Biochemist: The target is a bacterial HTH cro/C1-type domain-containing protein: MNKNMRQLRLDRGHTQQSLAEKVGVAKPTIHLIEVGKYNPSLKVMKKICNELNATLEHLFGDESYIED

The starting antibody Fv, numbered sequentially along each chain, is: VH: EVQLQQSGAELVKPGASVKLSCTASGFTINRPFFHWVKQRPEQGLEWIGRINTKKGKTKYDPKFQGKATITADTSSNTAYLQLSSLTSEDTAVYYCARGYRMSYWGQGTTLTVSS VL: DIVLTQSQKFMSTSVGDRVSVTCKASQNVGNNLAWYQQKPGQSPKALIYSAVIRYSGVPDRFTGSGSGTDFTLTISNVQSEDLAEYFCQQGKTPPLTFGGGTKLEIK

Predicted complex (target, then binder):
């Protein structure tokens, strides 16, 4: 589970669908990233960071992943 | 900032057991994973396993099941590696590492198993 | 288990050069690949995660590239303090595994 990404997405008022539309990926892609089953490309990571106003380290660093 | 302090070097006899420790200090509330890694000269790094200290859940490389037991004490922010039925093959430096991605490493503990 | 092969066990270079350390995975690991530096007598230090992202404090002369099965750590403008062994590590599928290492010597 990517805890920080999910929390910031919710804090910014995004559904998985609305974030997917903003960054130009399919909704299942956002879901897979958040549950820890898919690590996106750097290009996609930067788009997510820009949309959520966060750093790469905050969204994709060590503190973002916990096993649930 | 985050520091991992490992227990001191051990000299033990074959057939014995040993328990190594790794204590984290600094602010680490969002890094529940401790890993243990074995390094022998010229043999590289071998991941033994990890514990999620929030869940108590462990995962091991199958090669170390039955050899290694990983536990943690969340109140002291300490992880442990117990190695049983020691042989000369267990002589190595043992590292703990913290974070899902093993971002922080301890200084290592040298274990020598000698008859 | 996913085997990581670092085909060069030893590399020798000079200060100011550019070197590339390679890592090949036996299975597709996506971008779940990290690079570590271990200087003589020291514990490993994390350099790169997710194939391409530098940890804070890592000089930008260290660059990770690749995805899937083929990965490269490139060190531009090599410095004398870069004398170390370099390991790749996959994090996609437990057991987590490391490459055999590449020792970089500086002339």
């Amino acid at each position: 589970m990517n805890k920080n990404m999910r929390q910031l997405r919710l804090d910014r008022g995004h559904t998985q669908q609305s974030l997917a539309e903003k960054v130009g990926v399919a909704k299942p892609t956002i879901h897979l990233i958040e549950v820890g089953k898919y690590n996106p490309s750097l290009k996609v990571m930067k788009k997510i960071c820009n949309e959520l106003n966060a750093t790469l380290e905050h969204l994709f660093g060590d503190e973002s992943y916990i096993e649930d | 900032e985050v520091q991992l302090q490992q227990s001191g070097a051990e000299l033990v006899k074959p057939g014995a057991s040993v328990k190594l420790s790794c204590t984290a200090s600094g602010f680490t509330i969002n890094r529940p994973f401790f890993h243990w890694v074995k390094q022998r000269p010229e043999q590289g790094l071998e991941w033994i396993g990890r514990i999620n200290t929030k869940k108590g859940k462990t995962k091991y490389d199958p090669k170390f099941q039955g050899k290694a037991t990983i536990t943690a004490d969340t109140s002291s922010n300490t992880a442990y590696l117990q190695l049983s039925s020691l042989t000369s093959e267990d002589t190595a430096v043992y590292y703990c590492a913290r974070g899902y991605r093993m971002s922080y490493w301890g200084q290592g503990t040298t274990l020598t198993v000698s008859s | 288990d996913i085997v990581l092969t670092q085909s060069q066990k030893f590399m020798s270079t000079s200060v100011g050069d550019r070197v590339s350390v390679t890592c090949k995975a036996s299975q597709n690991v996506g971008n779940n690949l990290a690079w570590y530096q271990q200087k003589p007598g020291q514990s490993p230090k994390a350099l790169i995660y997710s194939a391409v992202i530098r940890y804070s404090g890592v000089p930008d002369r260290f660059t990770g590239s690749g995805s899937g099965t083929d990965f490269t750590l490139t060190i531009s403008n090599v410095q004398s303090e870069d004398l170390a062994e370099y390991f790749c590590q996959q994090g996609k599928t437990p057991p987590l595994t490391f490459g055999g290492g590449t020792k970089l010597e500086i002339k």

Structural biologist: All structures and binding effects here are computed, not measured.

Biochemist: Does heavy R98F + light S50G improve binding, or is it a liability?

Structural biologist: It's a predicted liability. Heavy Arg98 grazes target Asp62, and light Ser50 grazes target Asn39 and Met45. Removing a charge and a hydroxyl near polar partners may hurt, but the variant has no reliable placement to inspect.

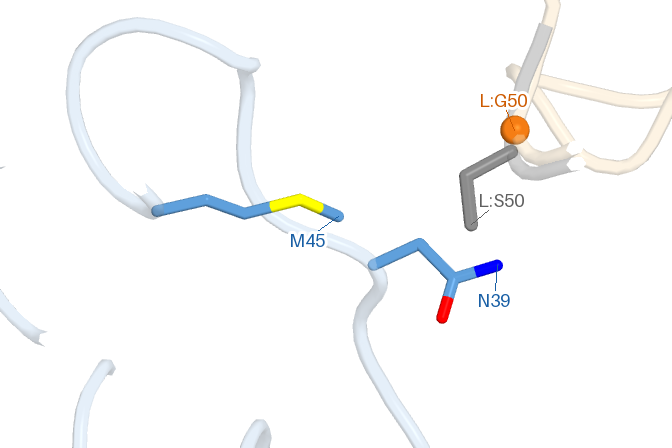
Light S50G near target Asn39 and Met45, with old side chains gray, new orange and target residues blue. Here and below, any dashes link polar atoms that lie close in one sampled model; only those that persist from model to model count as bonds in the text.

Biochemist: Can you tell me whether heavy F33L+R50E+R101Y improves or worsens binding?

Structural biologist: The prediction worsens, and the pose becomes uncertain. Heavy Phe33 rests against target Ile66 and Glu67, while heavy Arg101 hydrogen-bonds to target Asp62 and the Phe60 backbone. Heavy Arg50 has no steady partner, but glutamate there may be unwelcome near an acidic surface.

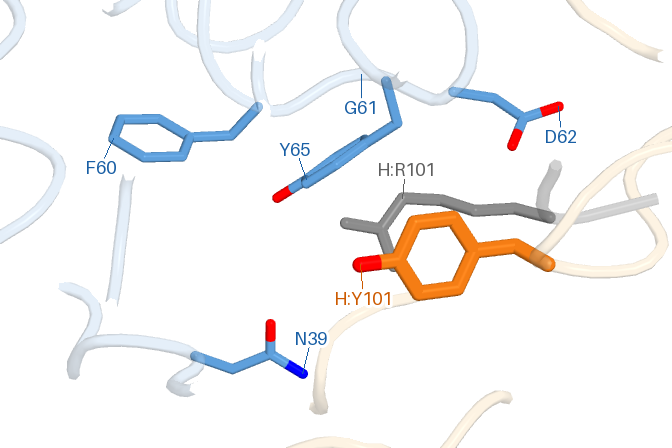
Heavy R101Y near target Phe60, Gly61 and Asp62.

Biochemist: Could heavy N30T+R31N+Y100G boost affinity?

Structural biologist: No, predicted binding falls, with no dependable pose. The edits remove heavy Arg31's salt bridges to target Asp62 and Glu63, strip heavy Tyr100's ring from target Tyr65, and alter heavy Asn30 beside target Glu63. Any could contribute.

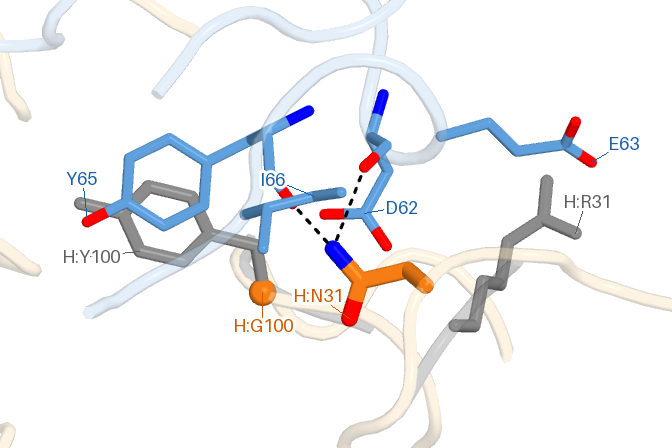
Heavy R31N+Y100G near target Asp62, Glu63 and Tyr65.

Biochemist: Is heavy P32Y+Y100R an improvement or a liability?

Structural biologist: A predicted improvement, and it becomes the working design. In CDR-H3, heavy Arg100 keeps the contact with target Tyr65, adding a salt bridge to Glu67 and a hydrogen bond to the Gly36 backbone. Heavy Tyr32 trades proline's contact with target Ile66 for glancing ones, while heavy Arg31 now meets target Ile66 and the Glu67 backbone. Charge pairing plausibly helps, though neither edit is isolated.

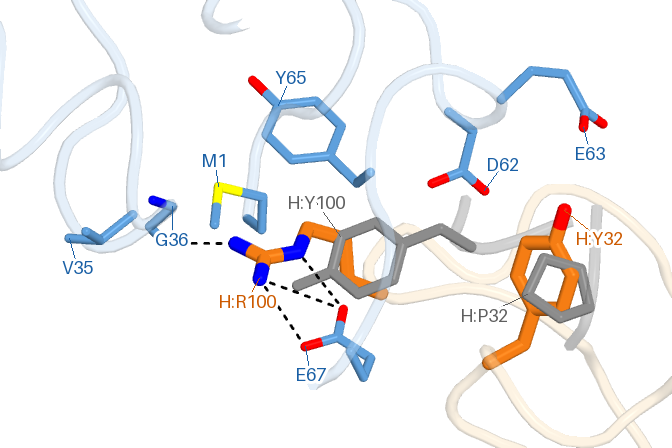
Heavy P32Y+Y100R near target Gly36, Tyr65 and Glu67.

Biochemist: Does heavy I29H+R31S+G99Y strengthen or weaken binding?

Structural biologist: It weakens predicted binding sharply, leaving the placement unresolved. Heavy Ile29 and Gly99 have little or no target contact to lose, whereas serine probably cannot match heavy Arg31's reach along target Ile66.

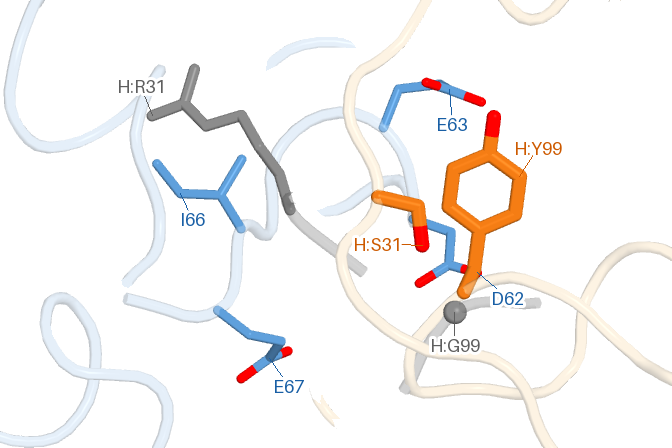
Heavy R31S+G99Y, overlaid on the earlier pose, near target Asp62, Glu63 and Ile66.

Biochemist: Could heavy G99Y + light G30D+S50N raise affinity?

Structural biologist: Yes, the predicted gain is large, and all three edits join the working design. Where glycine only skimmed target Asp62, heavy Tyr99 lies against Asp62 and Glu63 and hydrogen-bonds to the latter. Light Asn50, longer than serine, hydrogen-bonds to target Asn39. Heavy Tyr32 also settles against target Glu63 and Ile66, while light Asp30 finds no steady partner.

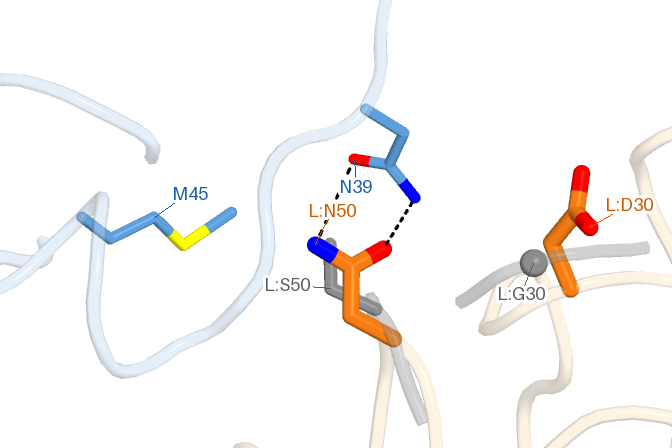
Light G30D+S50N, shown with target Asn39 and Met45.

Biochemist: Does heavy R31S+R100L help binding, or hurt it?

Structural biologist: It hurts the prediction badly, and no convincing pose emerges. Leucine cannot reproduce heavy Arg100's salt bridge to target Glu67 or its hydrogen bond to Gly36, and heavy Arg31's long side chain disappears too.

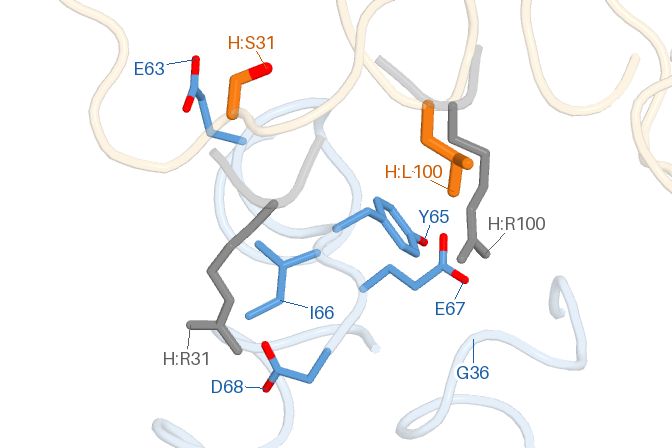
Heavy R31S+R100L near target Gly36, Ile66 and Glu67.

Biochemist: Can you tell whether heavy R31S + light N32H improves or worsens binding?

Structural biologist: Predicted binding worsens greatly, without a trustworthy pose. Light Asn32 only brushes target Asn39, so suspicion falls on losing heavy Arg31 beside target Ile66, a change shared with earlier setbacks.

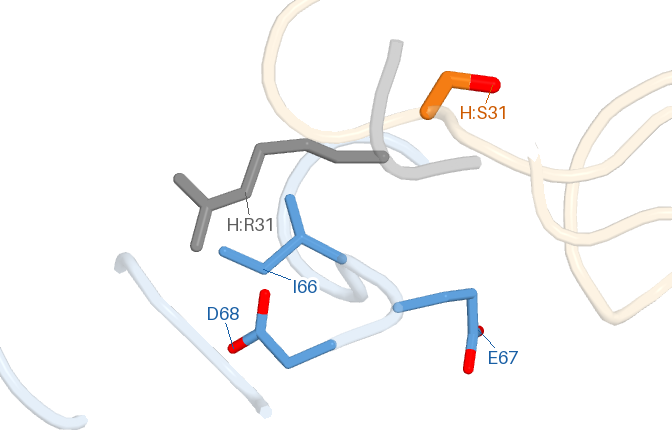
Heavy R31S, overlaid on the earlier pose, near target Ile66, Glu67 and Asp68.

Biochemist: Could heavy I29H+T53Q + light N32H boost binding?

Structural biologist: Yes, predicted binding rises, making this the working design. Heavy His29 reaches target Lys3 and Ile66, where isoleucine had no steady contact. Light His32 brings a polar ring against target Asn39 and hydrogen-bonds to it. Heavy Gln53 has no steady partner. Each histidine appeared earlier alongside heavy R31S, which further implicates that serine.

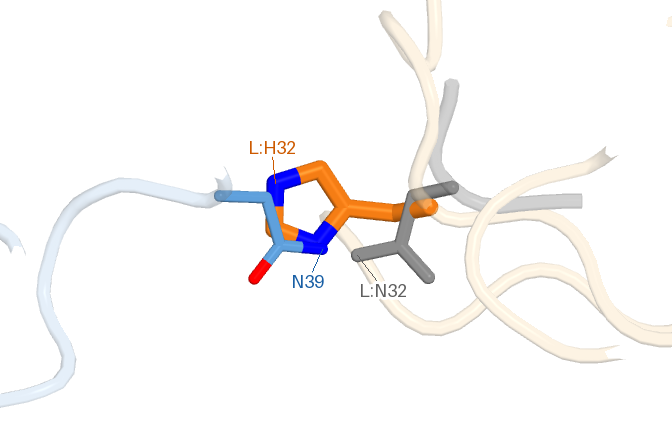
Light N32H beside target Asn39.

Biochemist: Is heavy R31L+Y99G + light N50S a benefit or a liability?

Structural biologist: A large predicted liability, with an uncertain pose. Heavy Arg31 now forms a salt bridge with target Asp68, which leucine cannot. The reversions remove heavy Tyr99's ring from target Asp62 and Glu63, and light Asn50's amide from target Asn39.

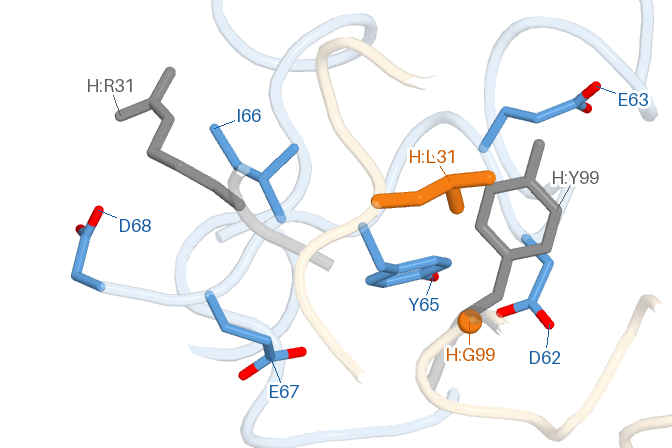
Heavy R31L+Y99G, overlaid on the earlier pose, near target Asp62, Glu63 and Asp68.

Biochemist: Does heavy H29T+R100G + light N50S improve or worsen binding?

Structural biologist: The prediction is much worse, and the placement is unsettled. Every edit shortens a contacting side chain: heavy His29 at target Lys3 and Ile66, heavy Arg100 at target Gly36, Tyr65 and Glu67, and light Asn50 at target Asn39. The replacements probably fall short.

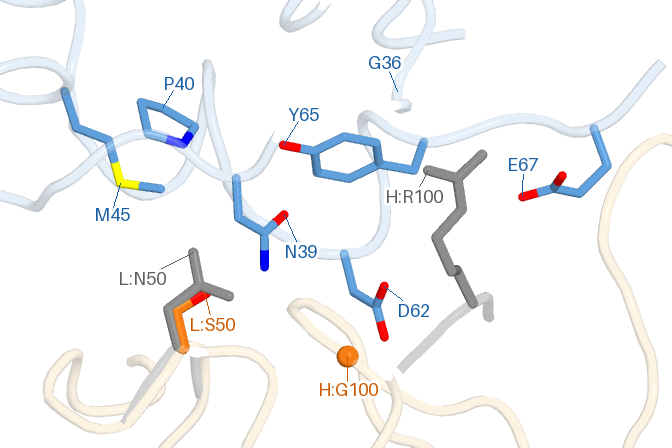
Heavy R100G + light N50S, overlaid on the earlier pose, near target Gly36, Asn39 and Glu67.

Biochemist: Could heavy R31L+Y99G+R100Y increase affinity?

Structural biologist: No, expected affinity drops steeply, with no reliable pose. Heavy Tyr99's ring goes, along with the arginines pairing with target Asp68 and Glu67. Heavy Tyr100 might still touch target Tyr65, but supplies no positive charge.

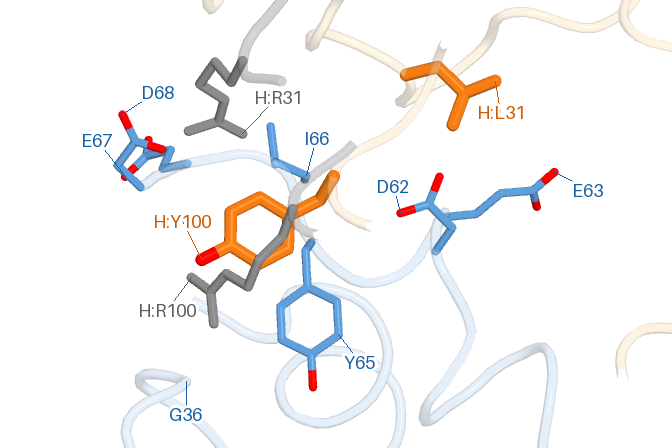
Heavy R31L+R100Y near target Tyr65, Glu67 and Asp68.

Biochemist: Does heavy Y99K + light N50Y help, or is it a liability?

Structural biologist: It's a major predicted liability. Heavy Lys99 gains salt bridges to target Asp62 and Glu63, but heavy Tyr32 loses Glu63 and heavy His29 loses target Lys3. Light Tyr50 exchanges the hydrogen bond to target Asn39 for contact with Met45. New charge pairs apparently cannot offset these losses.

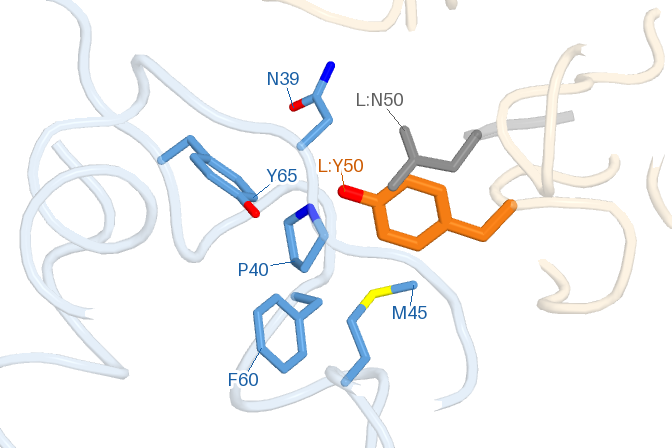
Light N50Y near target Asn39 and Met45.

Biochemist: Will heavy Y32V+R100K + light H32Y strengthen or weaken binding?

Structural biologist: Modelled binding weakens greatly, and the pose shifts. Heavy Val32 gives up tyrosine's contacts with target Glu63, Tyr65 and Ile66, touching Glu67 instead. Heavy Lys100 bonds to target Glu67 through its backbone, losing the salt bridge and the Gly36 bond, so charge alone seems insufficient. Light Tyr32 still meets target Asn39, now bonding to its backbone.

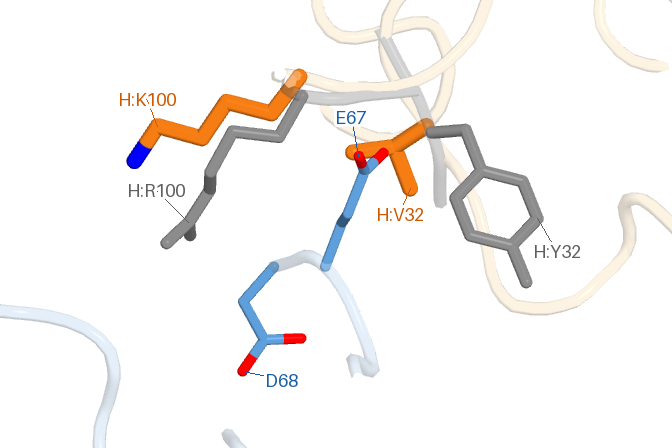
Heavy Y32V+R100K near target Glu67 and Asp68, with the old binder overlaid on the new pose.

Biochemist: Could heavy N52H+S103R + light S56Q boost affinity?

Structural biologist: No, predicted affinity falls substantially. Heavy Arg103 replaces serine's hydrogen bonds to target Asp62 with salt bridges to Glu57 and Asp62. Light Gln56 loses serine's bond to target Glu57, and heavy His52 bonds to the target backbone at Glu67 instead of Asp68. The smaller residues may fit better, though the contacts don't fully explain the drop.

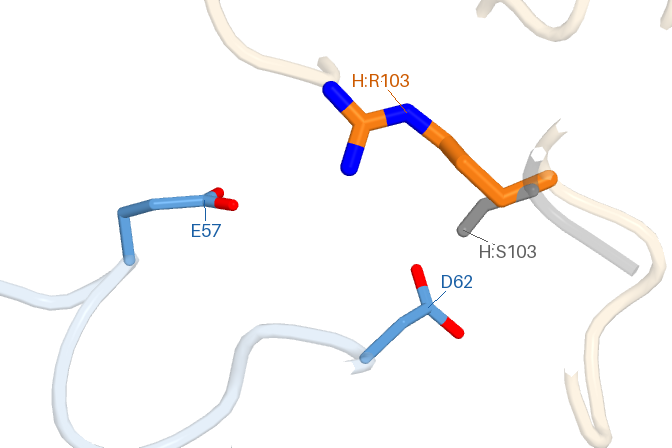
Heavy S103R near target Glu57 and Asp62.

Biochemist: Is heavy F33Y+Y99V + light N31V an improvement or a liability?

Structural biologist: A large liability, as modelled. Heavy Tyr33 keeps phenylalanine's contact with target Glu67, but heavy Val99 retains only target Asp62, losing Glu63. Light Val31 lacks the amide that hydrogen-bonds to target Asn39 and the Pro40 backbone, a plausible cost.

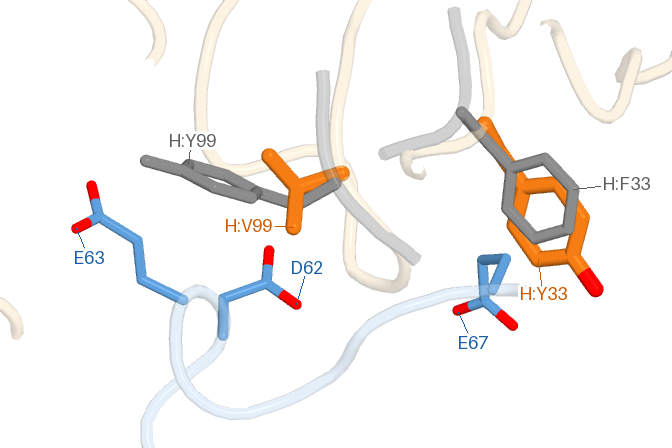
Heavy F33Y+Y99V near target Asp62, Glu63 and Glu67.

Biochemist: Which design is best overall?

Structural biologist: The working design, carrying heavy I29H+P32Y+T53Q+G99Y+Y100R and light G30D+N32H+S50N. Its predicted binding is far better than at the start, and its interface is confidently modelled.

Its sequence is: VH: EVQLQQSGAELVKPGASVKLSCTASGFTHNRYFFHWVKQRPEQGLEWIGRINQKKGKTKYDPKFQGKATITADTSSNTAYLQLSSLTSEDTAVYYCARYRRMSYWGQGTTLTVSS VL: DIVLTQSQKFMSTSVGDRVSVTCKASQNVDNHLAWYQQKPGQSPKALIYNAVIRYSGVPDRFTGSGSGTDFTLTISNVQSEDLAEYFCQQGKTPPLTFGGGTKLEIK

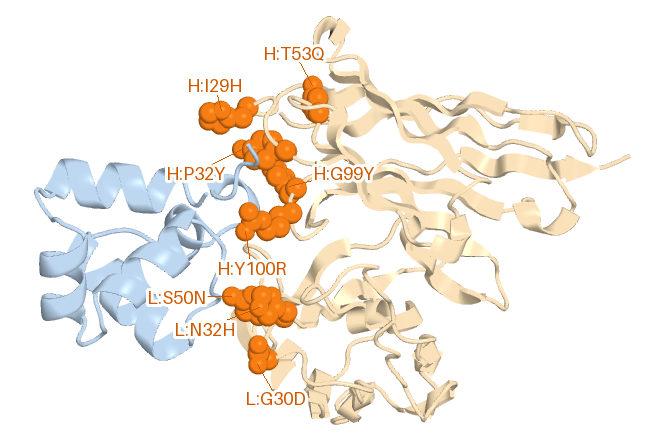
The final complex, with target pale blue, binder pale orange and changed side chains as orange spheres.

Biochemist: What does this target want from a binder?

Structural biologist: Along the target's acidic stretch from Asp62 to Asp68, the predictions favor arginines at heavy 31, 100 and 101, tyrosines at heavy 32 and 99, and small, polar heavy Ser103. Heavy His29 adds contact with target Lys3 and Ile66. Around target Asn39 they favor hydrogen-bonding side chains: light Asn31, His32 and Asn50. Light Val52 and Ile53 cover the hydrophobic patch at target Leu42 and Met45.

Because edits come in groups, individual preferences remain inferences. The predictions discourage replacing heavy Arg31 or Arg100, shrinking the contacting rings, or trading established packing and hydrogen bonds for extra positive charge.